# Editing a minibinder against a bacterial globin

The target is a bacterial globin domain-containing protein, possibly a single domain of it.

Target sequence: MNAADRVMQSYGRCCASTGFFDDFYRHFLASSPQIRAKFATTDMTAQKHLLRAGIMNLVMYARGMSDSKLRALGASHSRAALDIRPELYDLWLDALLMAVAEHDRDCDAETRDAWRDVMGRGIAVIKSYY

Starting minibinder: MSLYEILKEFIEDSVENVKDPEETLEFLKKFVKTVREIMEVFNFTPRERRELDELLREVVKKMSKKFPGERGEFERYFFSEEKRRRRR

Folding the sequences together gives this model.
């Protein structure tokens, strides 16, 4: 089973688990005052939907699908738009892996390594637009 | 937006963004495989599954029409996968 397949299976288990997206944002907001400031006036229900779509787009990219959705995310997160600094993606990924560990009963070292690999491929594209 | 709506939008957008005939067969293989694996991993209602299957058939037809030189290979691949899935 390759890394992208492991992540798809793990993500399926996470989505079936109550509170996965809530726990991601709890960890993410706790990680940095700059992140809390970025989300201070944000509709968090809408953000959970965007997170769900974003993770799926990253998984699809790792499976060989088009990078067109990632280019759009890169533009919206760039300096000229939302100004999401590249170092914040490390905090994003750390928060994601904490939520995966809490919500995927089968999470192990191979699963965590697969998540970092798969997410990192698409995050590099997103970062390139900064 | 639900996972169903995300996948539906992805399917619709993929046909409009494919511009290279040579990549079309390999893209279709990866696309159909990926969509079907998502349908196996995530919980969709029977109605949602039927609608996604219909949309996949529409994508195969549309790409066959857009790239008619590749139609035979698209259809042979798609129907082979459909037969295997139906027997399961």
């Amino acid at each position: 089973m390759n890394a992208a397949d492991r992540v798809m299976q793990s993500y399926g288990r996470c989505c079936a688990s109550t509170g996965f997206f809530d726990d991601f944002y709890r960890h993410f907001l706790a990680s940095s005052p700059q992140i809390r400031a970025k989300f201070a006036t944000t509709d968090m229900t809408a953000q959970k939907h965007l997170l769900r779509a974003g993770i799926m787009n990253l998984v699809m990219y790792a499976r060989g699908m088009s990078d067109s959705k990632l280019r759009a995310l890169g533009a919206s997160h760039s300096r000229a738009a939302l100004d999401i600094r590249p170092e914040l993606y490390d905090l994003w990924l750390d928060a994601l892996l904490m939520a995966v560990a809490e919500h995927d009963r089968d999470c192990d070292a191979e699963t965590r390594d697969a998540w970092r690999d798969v997410m990192g491929r698409g995050i590099a594209v997103i970062k390139s637009y900064y | 937006m639900s996972l169903y709506e995300i996948l539906k939008e992805f399917i619709e957008d993929s046909v409009e963004n494919v511009k290279d005939p040579e990549e079309t067969l390999e893209f279709l293989k990866k696309f159909v495989k990926t969509v079907r694996e998502i349908m196996e991993v995530f919980n969709f209602t029977p109605r949602e599954r039927r609608e996604l299957d219909e949309l996949l058939r529409e994508v195969v037809k549309k790409m066959s029409k857009k790239f008619p030189g590749e139609r035979g290979e698209f259809e042979r691949y798609f129907f082979s996968e459909e037969k295997r899935r139906r027997r399961r």

All structures and binding effects here are computed, not measured, and would need confirming by experiment.

## The Lys69 contact and helix 2

The first variant is E9W. In binder helix 1, Glu9 forms a salt bridge with target Lys69. According to the structural model, E9W leaves binding about where it was. The binder shifts, and Trp9 lies against target His49, Arg52 and Ala53, while binder Thr34 loses its hydrogen bond to target Arg63. The new packing may offset the lost polar contacts. The starting design remains the baseline.

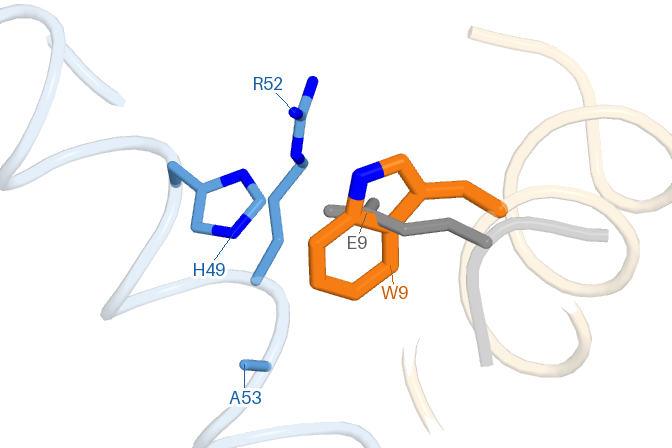
E9W near target His49, Arg52 and Ala53, with the old binder overlaid on the new placement, the old side chain gray, the new one orange and target residues blue. The close-ups each come from a single predicted structure, whose polar contacts are dashed; the description keeps to bonds found in a majority of the models.

V41Y edits binder helix 2, where Val41 rests against target Met8 and Gln9. Computed against the baseline, the outcome is negative for binding. Tyr41 keeps Gln9 but loses Met8, suggesting that a long aromatic side chain cannot sit where the compact valine does. Val41 stays.

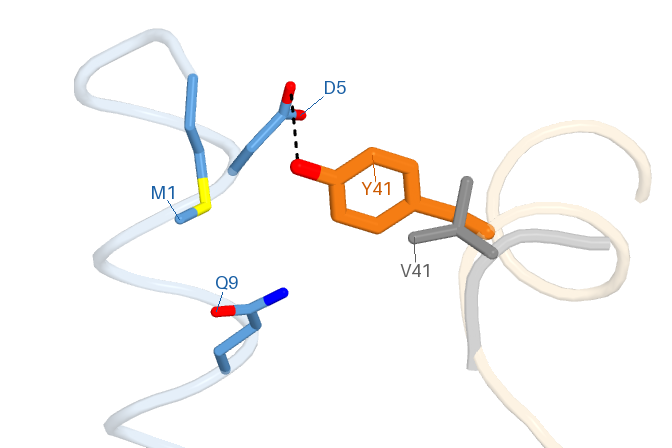
V41Y with target Met1, Asp5 and Gln9, the old binder overlaid on the new placement.

F31M, also in helix 2, replaces a ring that leans on Met65 in a target loop. I'd call it neutral for predicted binding. Binder Met31 only grazes the target methionine, so close packing here probably contributes little. The edit is not kept.

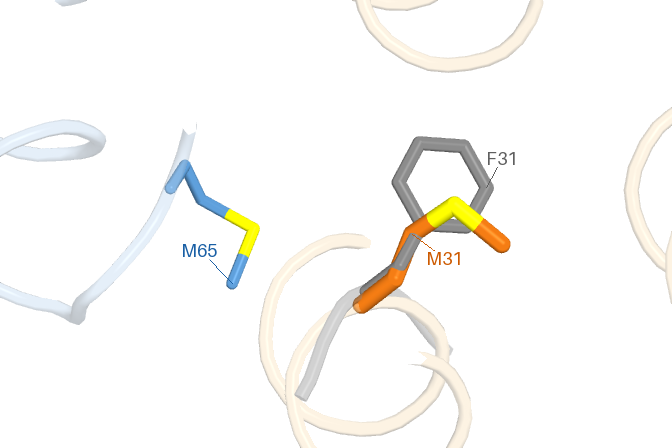
F31M beside target Met65.

E9K reverses the charge of the binder glutamate paired with target Lys69. The predicted outcome is a strongly destabilized complex. The model finds no reliable placement for this variant, so its contacts cannot be read. Setting one lysine against another plausibly turns attraction into repulsion, and Glu9 stays.

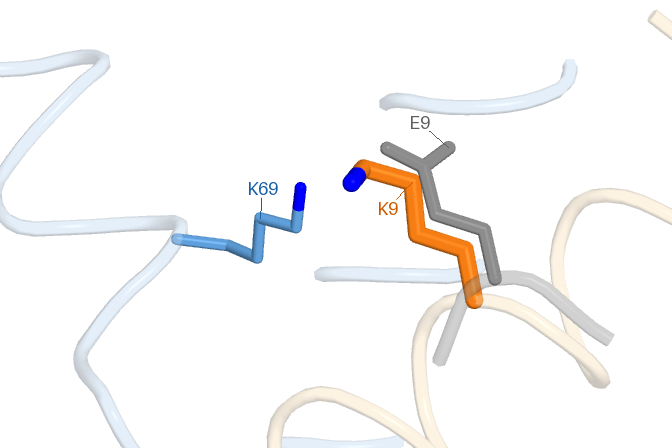
E9K beside target Lys69.

V41I adds a methylene group to the binder valine that touches target Met8 and Gln9. In this model, the binder appears no better or worse at binding. Ile41 holds both contacts, and binder Phe10 picks up target Asn57. Isoleucine branches at the beta carbon as valine does, which may preserve the fit. The baseline is unchanged.

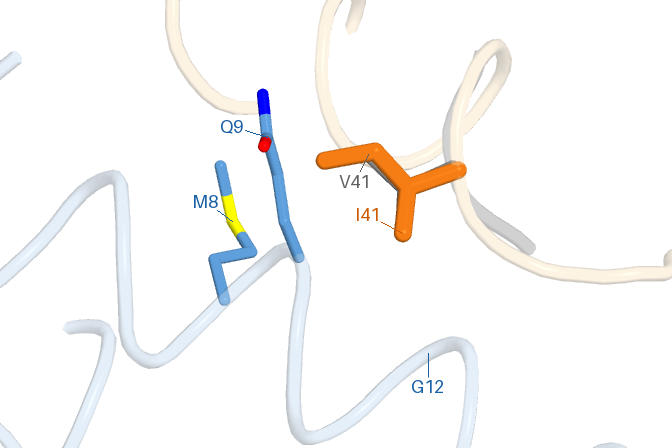
V41I with target Met8, Gln9 and Gly12.

## Asp13 and the face toward Met65

D13W replaces binder Asp13, a turn along helix 1 from Glu9 and also salt-bridged to target Lys69. Predicted binding goes down. The variant has no dependable docked arrangement. Loss of the charge pair is a likely cause, though the bulky ring could contribute, and the edit is dropped.

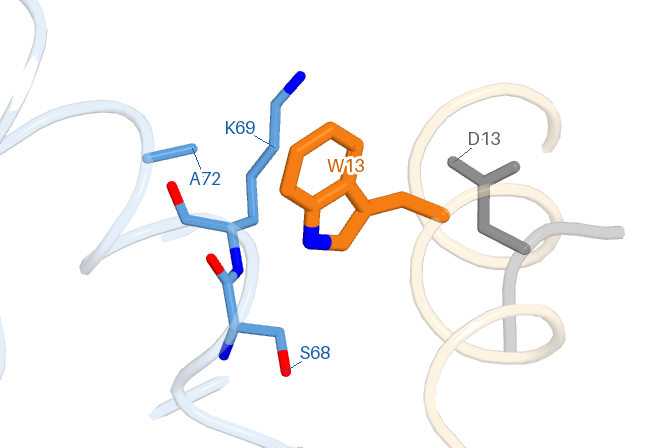
D13W with target Ser68, Lys69 and Ala72.

D13K puts a positive charge in place of that same partner of target Lys69. According to the structural model, it greatly decreases binding. Again the binder's position is uncertain. As with E9K, the likely problem is a lost salt bridge compounded by like charges facing each other. Asp13 stays.

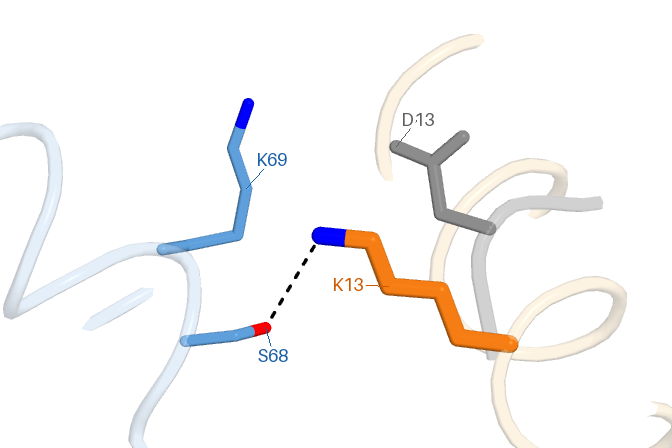
D13K with target Ser68 and Lys69.

F31L swaps the binder ring on target Met65 for a branched aliphatic side chain. Against the baseline, the computed outcome is flat for binding. Leu31 makes only a glancing contact with Met65, reinforcing the idea that this position tolerates different hydrophobic residues. Phe31 is retained.

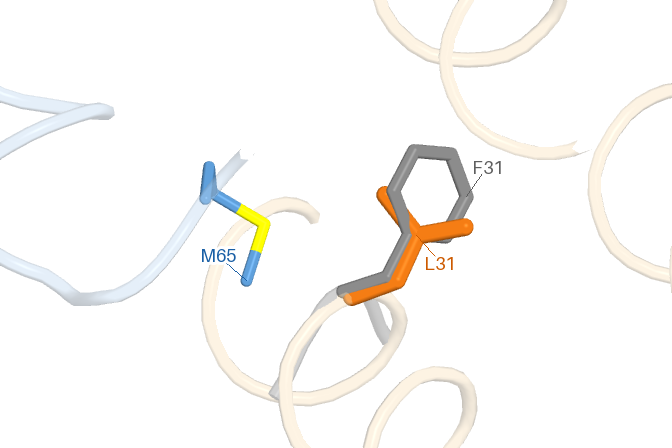
F31L beside target Met65.

F10L edits helix 1, where binder Phe10 sits against target Met60 and Met65. I'd call it a loser for predicted binding. Leu10 reaches Met60 but no longer Met65. Aromatic faces pack well against methionine, and the smaller leucine seems unable to span this patch. The edit is set aside.

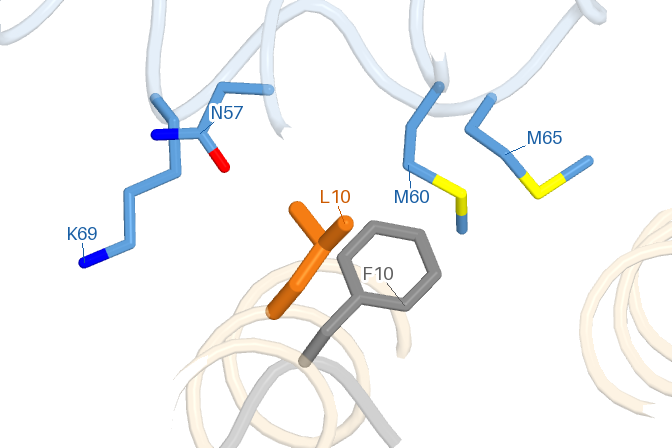
F10L among target Asn57, Met60, Met65 and Lys69.

E9D shortens the binder acid that pairs with target Lys69. The modelled complex is about as stable as before. Asp9 keeps the salt bridge and also nestles against the lysine, so the exact length of the acid appears unimportant. The baseline keeps Glu9.

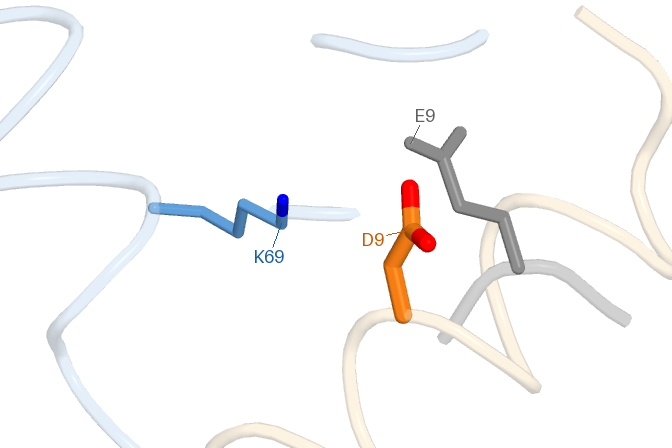
E9D beside target Lys69.

## Around Met60 and Arg63

K30R changes a helix 2 lysine of the binder that lies against target Met65. In this model, the edit appears to make no real difference to binding. Arg30 merely brushes target Arg63, Gly64 and Met65, which suggests a peripheral position with little to gain from this swap. Lys30 stays.

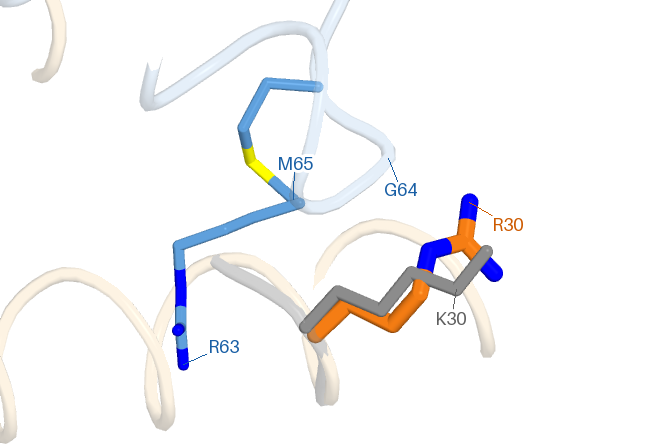
K30R with target Arg63, Gly64 and Met65.

F10M gives the binder a flexible chain in place of the ring on target Met60 and Met65. Expected binding falls sharply. The model cannot place the binder with confidence. Taken with F10L, this suggests that hydrophobicity alone is insufficient and that a broad, rigid ring matters here. The edit is rejected.

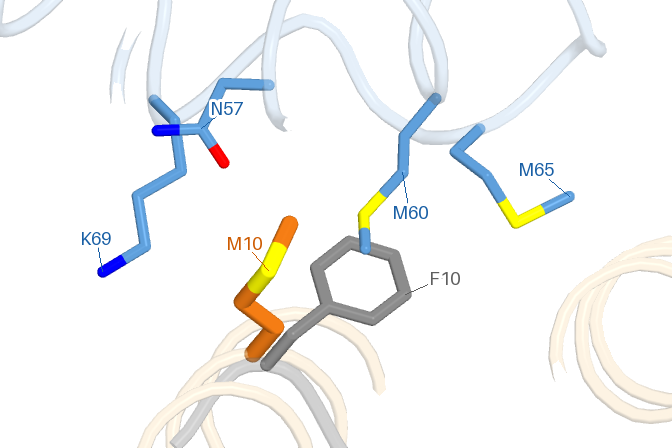
F10M with target Asn57, Met60, Met65 and Lys69, the variant overlaid on the earlier design's placement.

T34V edits binder Thr34 in helix 2, which both touches target Arg63 and hydrogen-bonds to it. According to the structural model, it decreases binding. Val34 keeps the packing but has no hydroxyl for the bond. A polar group may suit the arginine's surroundings, although E9W lost the same bond at no net cost, so the bond may not be the whole explanation. Thr34 stays.

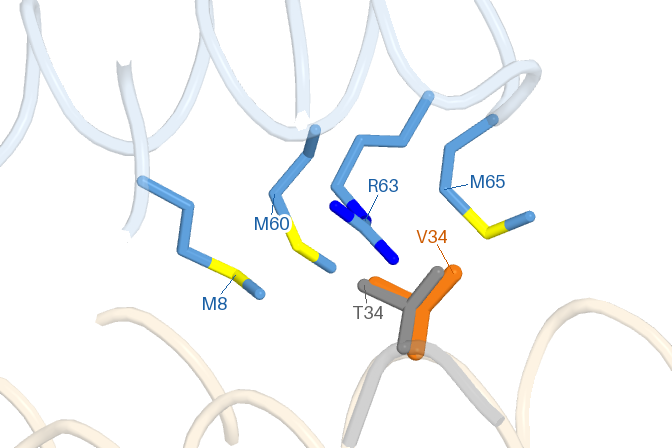
T34V with target Met8, Met60, Arg63 and Met65.

D13V exchanges the binder aspartate paired with target Lys69 for a small hydrophobic residue. Computed against the baseline, it comes out negative for binding. Val13 has no persistent contact with the target. Elsewhere, binder Leu3 gains target His49 and Ala53, while binder Phe42 loses target Cys15 and the Thr34 hydrogen bond disappears. Large, small and positive replacements all fare worse, pointing to the acid as what matters in this arrangement. Asp13 is retained.

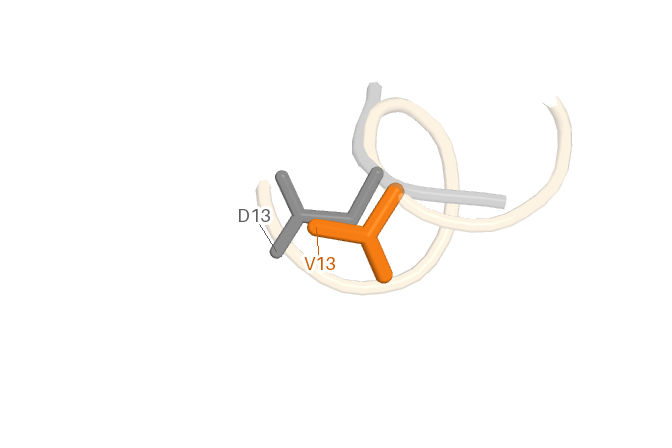
D13V with the old binder overlaid on the new placement and no target residue near enough to draw.

F10W enlarges the binder ring that contacts target Met60 and Met65. I'd call it a winner for predicted binding. Trp10 keeps both methionines, extends to target Ser66 and Lys69, and hydrogen-bonds to target Asn57. The indole offers a wider face and an NH donor that phenylalanine lacks, which probably outweighs the accompanying loss of the bond between binder Thr34 and target Arg63. This variant becomes the baseline.

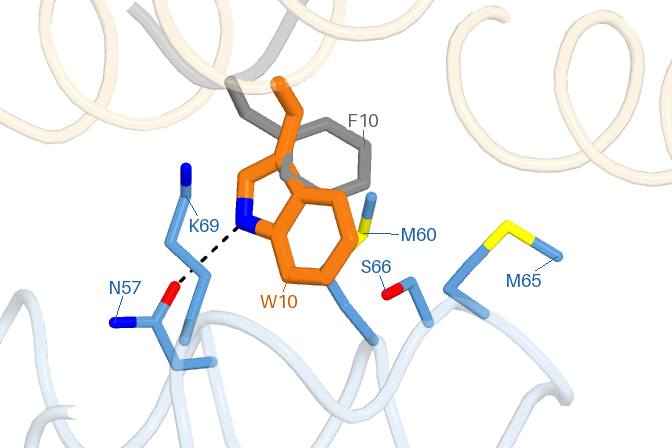
F10W among target Asn57, Met60, Met65, Ser66 and Lys69.

## The Met8 side and helix 1

V41L, made on the Trp10 baseline, replaces the binder valine against target Met8 and Gln9. The predicted outcome is a much less stable complex. Leu41 touches the same residues, and binder Thr34 even regains its bond to target Arg63, so the contacts do not explain the drop. Since isoleucine was tolerated and tyrosine was not, beta branching may matter, though those variants were made on the starting design. Val41 stays.

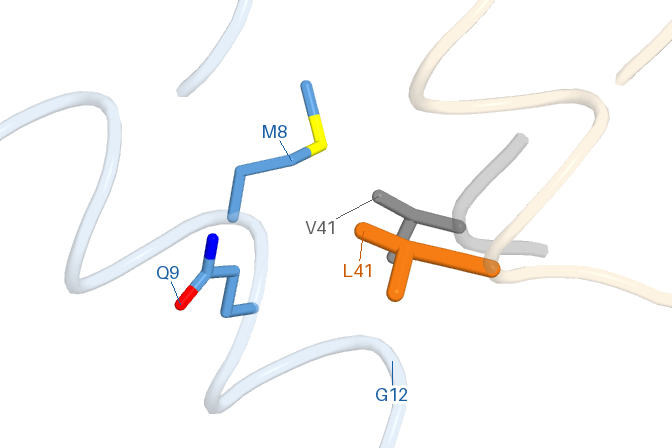
V41L with target Met8, Gln9 and Gly12.

E9Y replaces binder Glu9, which in this baseline both lies against target Lys69 and forms a salt bridge with it. In this model, the binder appears far worse at binding. No trustworthy arrangement emerges. Losing the charge pair may contribute, but tryptophan was tolerated here in the starting design, perhaps because that variant found other packing. The edit is dropped.

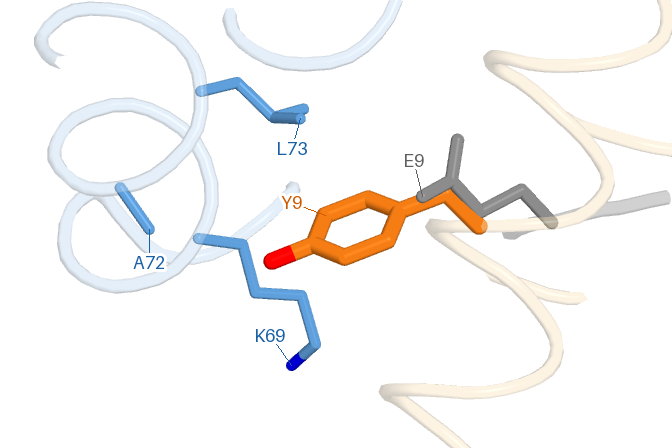
E9Y with target Lys69, Ala72 and Leu73.

F42V shrinks a residue in the binder loop after helix 2, where Phe42 contacts target Tyr11, Gly12, Cys15 and Met56. Predicted binding goes up by a large margin. The binder resettles, with Val42 touching only target Met8. Binder Leu3 leaves target Arg52 and Met56 for Met8 and Tyr11, binder Met1 takes up Arg52, and binder Ile6 loses target Ala53. Removing the ring seems to free a hydrophobic patch for helix 1, so the gain probably comes from the rearrangement more than from valine's own contact. The edit is kept.

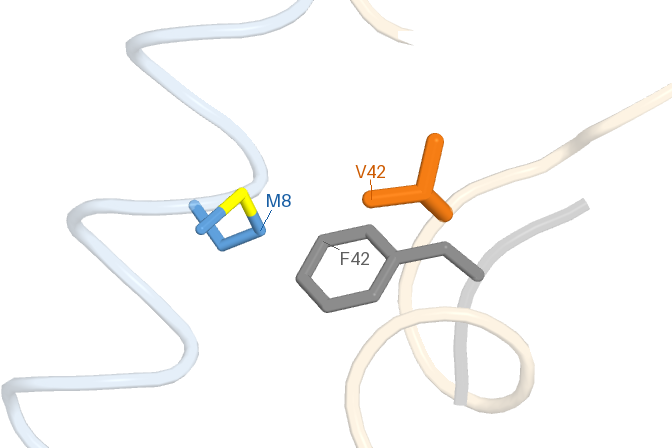
F42V beside target Met8, with the old binder overlaid on the new placement.

## What this target wants from a binder

The best design carries F10W and F42V. It is predicted to bind far better than the starting design, and its interface is modelled with confidence.

Final sequence: MSLYEILKEWIEDSVENVKDPEETLEFLKKFVKTVREIMEVVNFTPRERRELDELLREVVKKMSKKFPGERGEFERYFFSEEKRRRRR

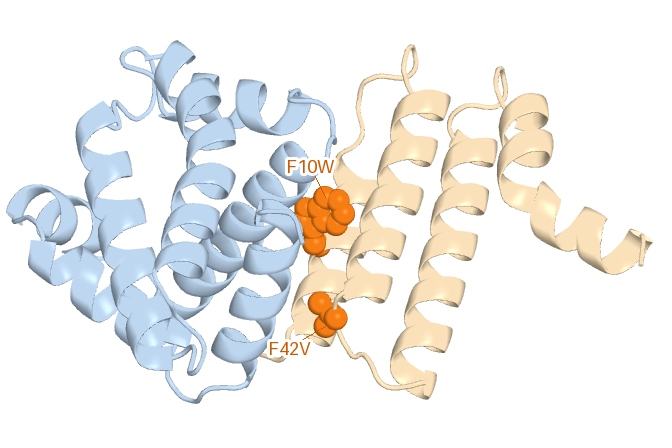
The whole final complex, with the target pale blue, the binder pale orange and the side chains that differ from the start as orange spheres.

The predictions favor a large aromatic residue at binder position 10, ideally tryptophan, and disfavor leucine and methionine there. In the final complex, Trp10 covers target Met56 and Met60 and hydrogen-bonds to Asn57. They also favor valine over phenylalanine at position 42, apparently leaving room for helix 1. Binder Ile6 now contacts target Tyr11, Cys15, Phe21, Arg52 and Met56, and binder Leu3 lies on target Met8, Tyr11 and Gly12. Neither was edited, so their importance is inferred from the structure.

Acids are favored at binder positions 9 and 13, and lysine is strongly disfavored at both. Those comparisons come from the arrangement facing target Lys69. In the final complex, Glu9 instead forms a salt bridge with target Arg52 and a hydrogen bond with His49, while Asp13 is no longer among the interface contacts, so its preference may not carry over.

Along helix 2, the predictions favor threonine over valine at position 34 and a compact, beta-branched residue at position 41, avoiding leucine and tyrosine. Binder Ile38, on target Met8, Met60 and Arg63, and binder Glu37, salt-bridged to Arg63, support this face but are untested. Positions 30 and 31 tolerate conservative swaps. Overall, the modelled target favors well-fitted hydrophobic side chains over its methionine-rich surface, with acidic partners for the basic residues around it.